Side-chain changes in a minibinder against a DNA transposition protein

Target, a DNA transposition protein from Pseudomonadota (possibly a single domain of it): MNGIQLHDLPESAQNIVRLIGIGKALRLIERLGGTTFPVAKGLTRMGQARYELLAEVIGMDASDTLTAEYGGETLYVPSCKAALRRVRDRAIHTRFDAMVKGGHSANGAVAELALEHKISDRRIWDILKVLPDSQDVQQTLF

Starting binder, 71 residues: MRELEIDAKEAMRLFKEKGGVDYPEWGIEDARAFKEFMREVLRKRGYTEEEAKEGIAILIKQLFKKEEEKQ

The site comprises target R31 and L32 on one helix, loop residue G33, a strand from G34 to P38, and a helical stretch from R45 to V57. Hydrophobic L32, F37, M46, L53 and V57 lie among charged R31, R45, R50, E52 and E56. The binder meets this surface with its second and third helices and the loop preceding the second. All structures and effects on binding are computed, reflecting how a structure prediction model scored each interface, and none is measured. Each design derives from the template, the best sequence so far, and is compared with it.

Design 1 carries E25Q+I56R+F64Y+E68Y. Binder loop residue E25 makes a backbone hydrogen bond to target R45. In the third helix, I56 grazes target E56, F64 rests against target L32, F37 and L53, and E68 contacts target T36 and hydrogen-bonds to its backbone. Predicted binding is greatly reduced, and no reliable pose emerges. A tyrosine hydroxyl may suit the hydrophobic surroundings of position 64 poorly, but the changes cannot be separated.

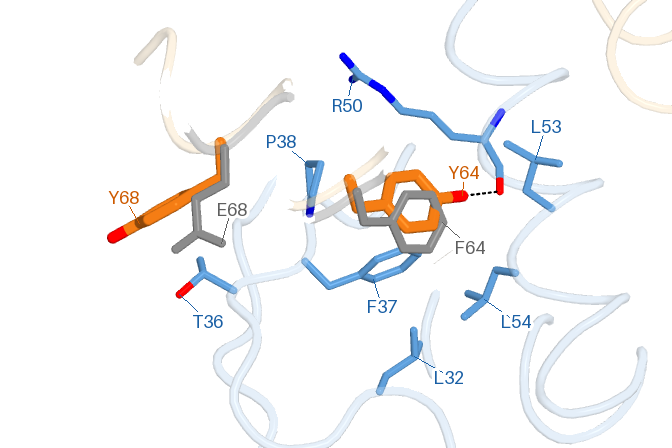
F64Y and E68Y near target L32, T36, F37 and L53, with old side chains in gray, new ones in orange and target residues in blue. These views use one predicted model apiece and draw its polar contacts as dashes; a bond that most other predictions lack is treated as absent in the text.

Design 2 makes the single change R32Y in the second helix, where the arginine lies against target E52 and forms a salt bridge with it. The design ranks far worse and cannot be placed with confidence. Tyrosine offers surface for packing but no positive charge, so the ion pair probably matters.

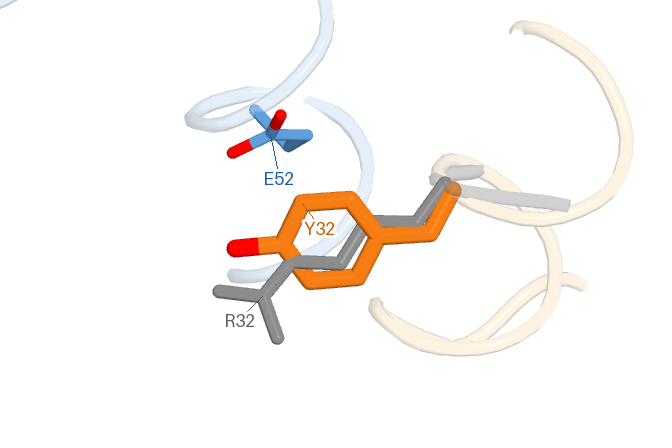
R32Y beside target E52.

Design 3 combines P24S+I28N+K35R+E67D. Binder P24 brushes target M46, I28 contacts target Q48 and E52, K35 pairs with target E52 and E56, and E67 pairs with target R50. The result is far inferior by the score, with no dependable pose. K35R and E67D preserve charge but alter reach, while I28N makes a nonpolar contact polar, and any of the changes could contribute.

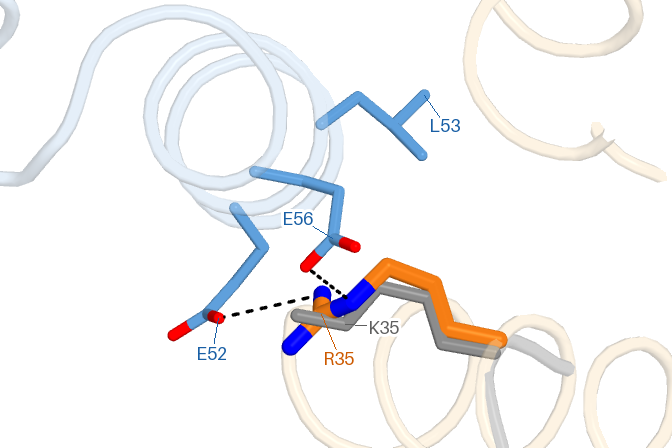
K35R near target E52, L53 and E56.

Design 4 tests F64Q alone, replacing the ring that sits against target L32, F37 and L53. Predicted binding is sharply reduced, and the binder's position becomes uncertain. A smaller, polar amide would cover this hydrophobic patch poorly, which suggests that the phenylalanine anchors the third helix.

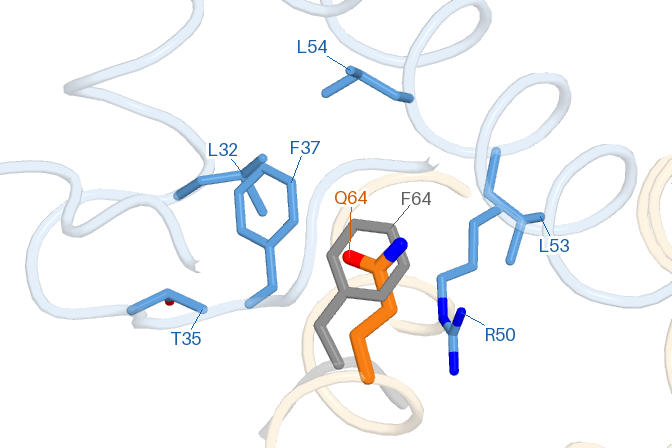
F64Q, laid onto the template's pose, among target L32, F37, L53 and L54.

Design 5 introduces E25L at the loop residue that makes a backbone hydrogen bond to target R45. It ranks much worse and yields no trustworthy complex. A backbone bond need not depend on the side chain, so this contact does not explain the result. Loss of negative charge near R45, shared with E25Q, is one possibility.

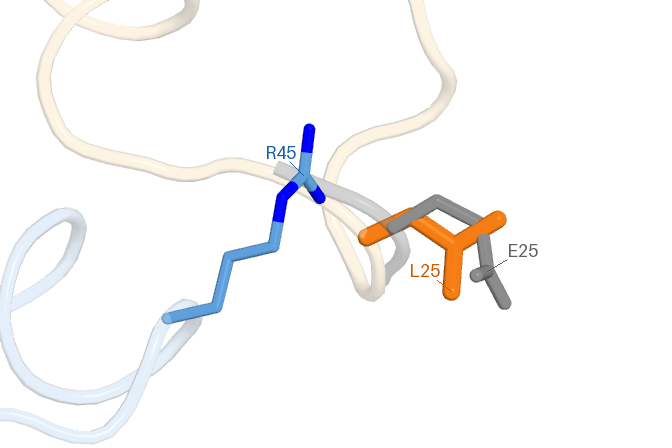
E25L, laid onto the template's pose, beside target R45.

Design 6 carries G27T+A33E+K35N+A57V. Binder G27 lightly touches target R45 and A49, A33 has no stable contact, K35 forms salt bridges with target E52 and E56, and A57 lies against target R31. By the score it is greatly inferior, and its pose is unresolved. Asparagine cannot make the lysine's ion pairs and threonine may restrict the loop, although neither effect is isolated.

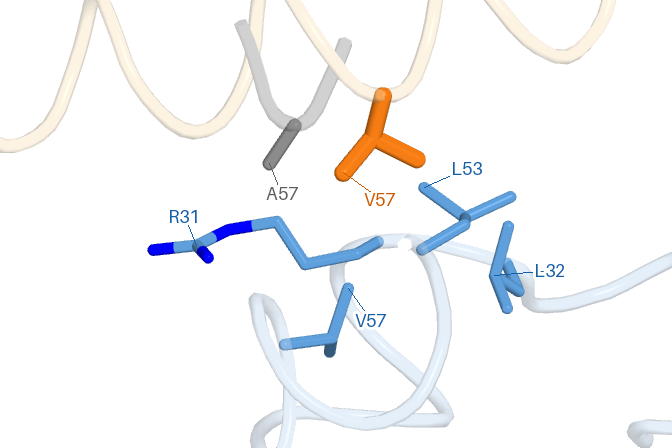
A57V near target R31, L32, L53 and V57.

Design 7 combines V21K+Y23F+R45N+K53S. Binder V21 and R45 make no lasting contact, loop residue Y23 rests on target M46 and L53, and K53 just reaches target E56. Predicted binding is reduced. F23 retains only M46, S53 hydrogen-bonds to target E56, and K21 and N45 remain uninvolved. Binder E50 gains a salt bridge to target R27, but binder A31 and I60 lose their packing on target L53 and V57, respectively. The new polar contacts apparently fail to offset thinner hydrophobic coverage.

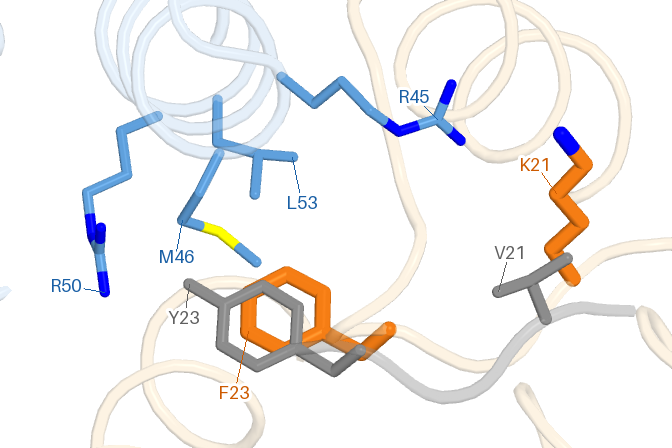
Y23F and V21K with target R45, M46, R50 and L53.

Design 8 makes the change E67K, reversing the charge of the third-helix residue that pairs with target R50. It ranks worse, and no pose is well supported. The likely reason is that an attractive ion pair gives way to repulsion from the arginine.

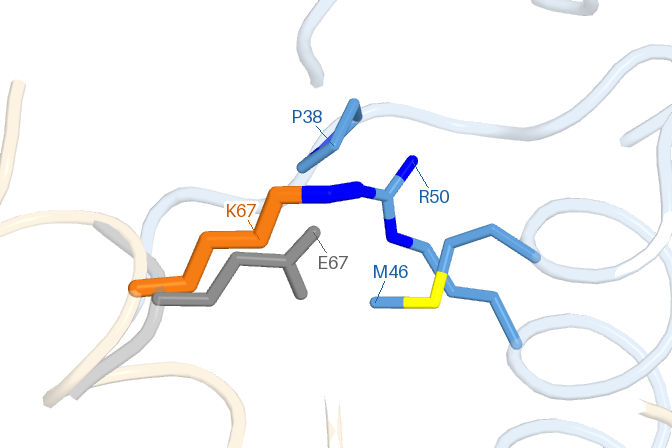
E67K near target P38, M46 and R50.

Design 9 carries K53Q+E54D+F64Y+E67Q, all in the third helix. Binder K53 skims target E56, E54 pairs with target R31, F64 covers target L32, F37 and L53, and E67 pairs with target R50. Predicted binding is strongly reduced, with no reliable placement. Both the recurring F64Y and the neutralization of E67 are plausible causes, but their shares are unknown.

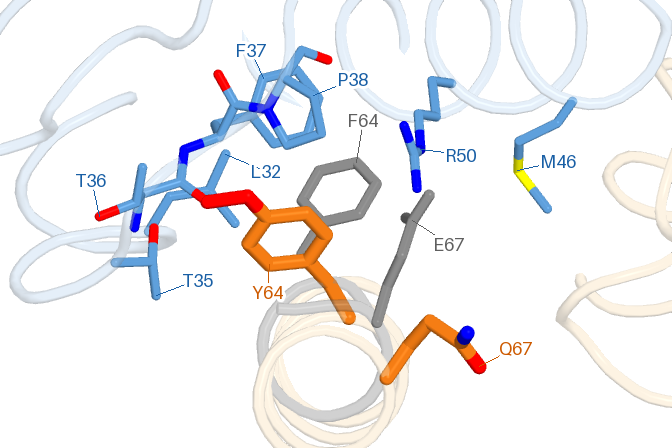
F64Y and E67Q near target L32, F37, P38 and R50.

Design 10 combines Y23W+P24W+G27I+E68Q. Binder Y23 contacts target M46 and L53, P24 grazes M46, G27 grazes target R45 and A49, and E68 bonds to the backbone of target T36. The design is much inferior by the score and has no settled pose. Adding so much bulk while removing a proline and a glycine may distort the loop, though a contribution from E68Q cannot be excluded.

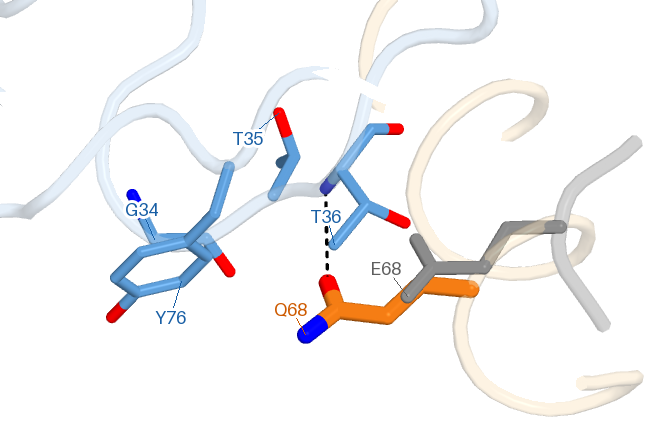
E68Q near target G34, T35, T36 and Y76.

Design 11 carries W26L+I28V+A57V+I60L. Binder W26 lies on target L53, I28 on target Q48 and E52, A57 on target R31, and I60 on target L53, E56 and V57. This combination ranks worse, and the pose shifts. L26 only brushes target R45, V28 keeps Q48, L60 keeps L53, and binder V57 meets target E56 and V57. Binder Y23 and A31 also leave target L53, and D30 loses its salt bridge to target R45. The replacements are all hydrophobic, so size and shape around L53 appear to matter as well.

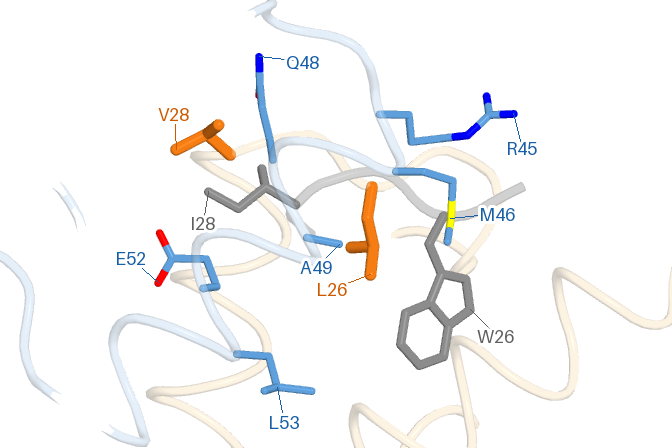
I28V and W26L near target R45, Q48, E52 and L53.

Design 12 tests F34W at a second-helix position with no consistent target contact. Predicted binding is improved, and this becomes the template. W34 reaches target L53, while binder K61 and K65 gain contact with target T35. The larger indole probably fills space beside L53 that phenylalanine leaves open.

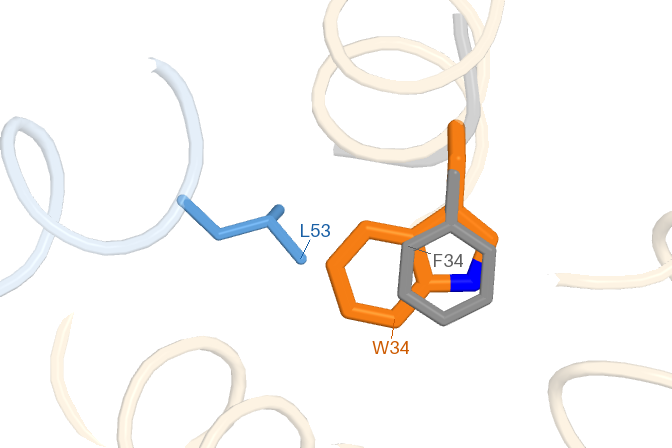
F34W beside target L53.

Design 13 adds E68A, at the residue that touches target T36 and hydrogen-bonds to its backbone. It is superior by the score and is carried forward. A68 still contacts T36 without the hydrogen bond, and binder F64 now also reaches target L54. Binder A57 and K65 lose contact with target R31 and T35, respectively. Alanine favors helices and avoids placing a charge against the strand, which may outweigh the lost bond.

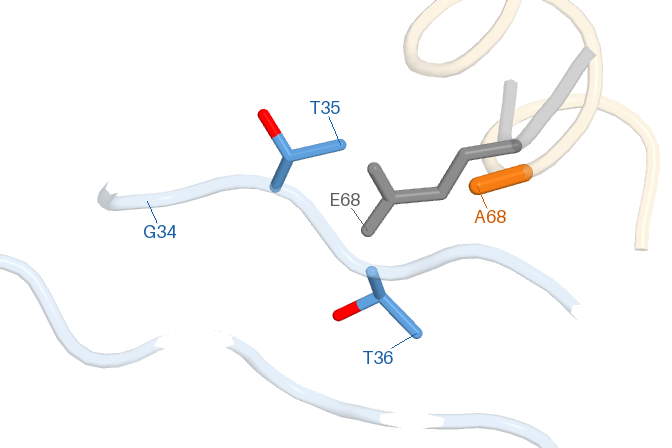
E68A against target G34, T35 and T36.

Design 14 introduces A57R, where the template's alanine rests on target V57. Predicted binding is reduced, so design 13 remains the template. The arginine contacts target R31 and V57 and hydrogen-bonds to the backbone of target E56, and binder E67 gains contact with target P38. Its positive charge lies close to that of R31, which may cancel these gains in this setting.

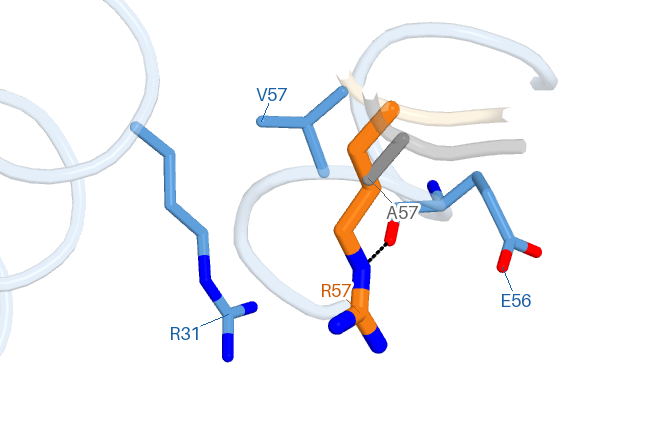
A57R among target R31, E56 and V57.

Design 15 combines L14R+I28P+A57R+K66L. Binder L14 and K66 have no stable target contact, I28 now touches target E52, and A57 touches target V57. The design ranks better and becomes the template, with all four changes retained. P28 lies against target R45 and Q48, and binder E29 forms a salt bridge with that arginine as E25 loses its backbone bond to it. R14 and L66 make no steady contact. Binder R57 again bonds to the backbone of target E56 and remains near R31, though no longer packed against it. Since A57R alone ranks worse, the gain presumably depends on the accompanying changes. Proline may suit the start of the second helix, but its effect is not isolated.

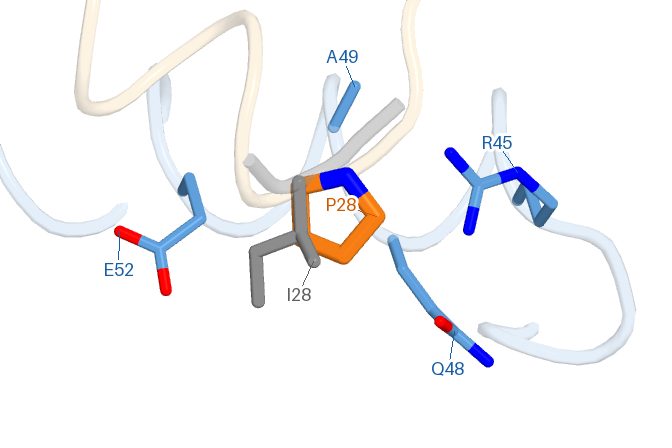
I28P near target R45, Q48, A49 and E52.

Design 16 makes the change F64R, again at the ring covering target L32, F37 and L53. Predicted binding is greatly reduced, and no credible pose remains. Burying a charge there is probably costly, consistent with the poor results whenever position 64 becomes more polar.

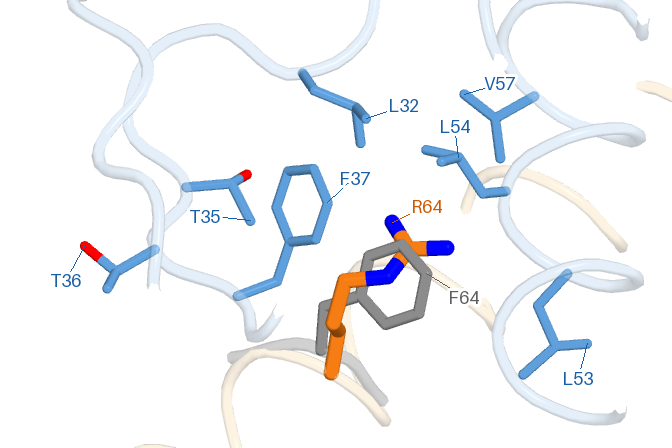
F64R, laid onto the template's pose, among target L32, F37, L53 and V57.

The best sequence overall is design 15, which differs from the start by L14R+I28P+F34W+A57R+K66L+E68A. It ranks far better than the starting binder, and its interface is predicted with confidence.

Final binder: MRELEIDAKEAMRRFKEKGGVDYPEWGPEDARAWKEFMREVLRKRGYTEEEAKEGIRILIKQLFKLEAEKQ

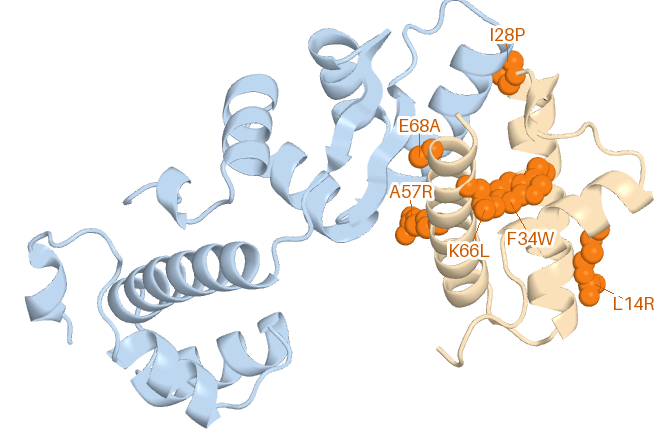
The final complex, with the target in pale blue, the binder in pale orange and side chains that differ from the start as orange spheres.

The predictions favor close hydrophobic coverage of target L53 and its neighbors. Binder position 64 calls for phenylalanine against target L32, F37 and L53, and position 34 prefers tryptophan to phenylalanine. Binder Y23, W26, A31 and I60 complete the packing, though none is tested alone. Around this center, the predictions favor complementary charges: binder R32 and K35 facing target E52 and E56, and binder E67 and E29 facing target R50 and R45, with single-change evidence for R32 and E67. Alanine is preferred at binder position 68 against target T36, and P28 is compatible with the surface at target R45 and Q48. Changes to avoid are polar or charged residues at binder position 64, loss of the positive charge at 32, lysine at 67, leucine at 25, A57R on its own, and combinations that crowd the loop or uncover target L53.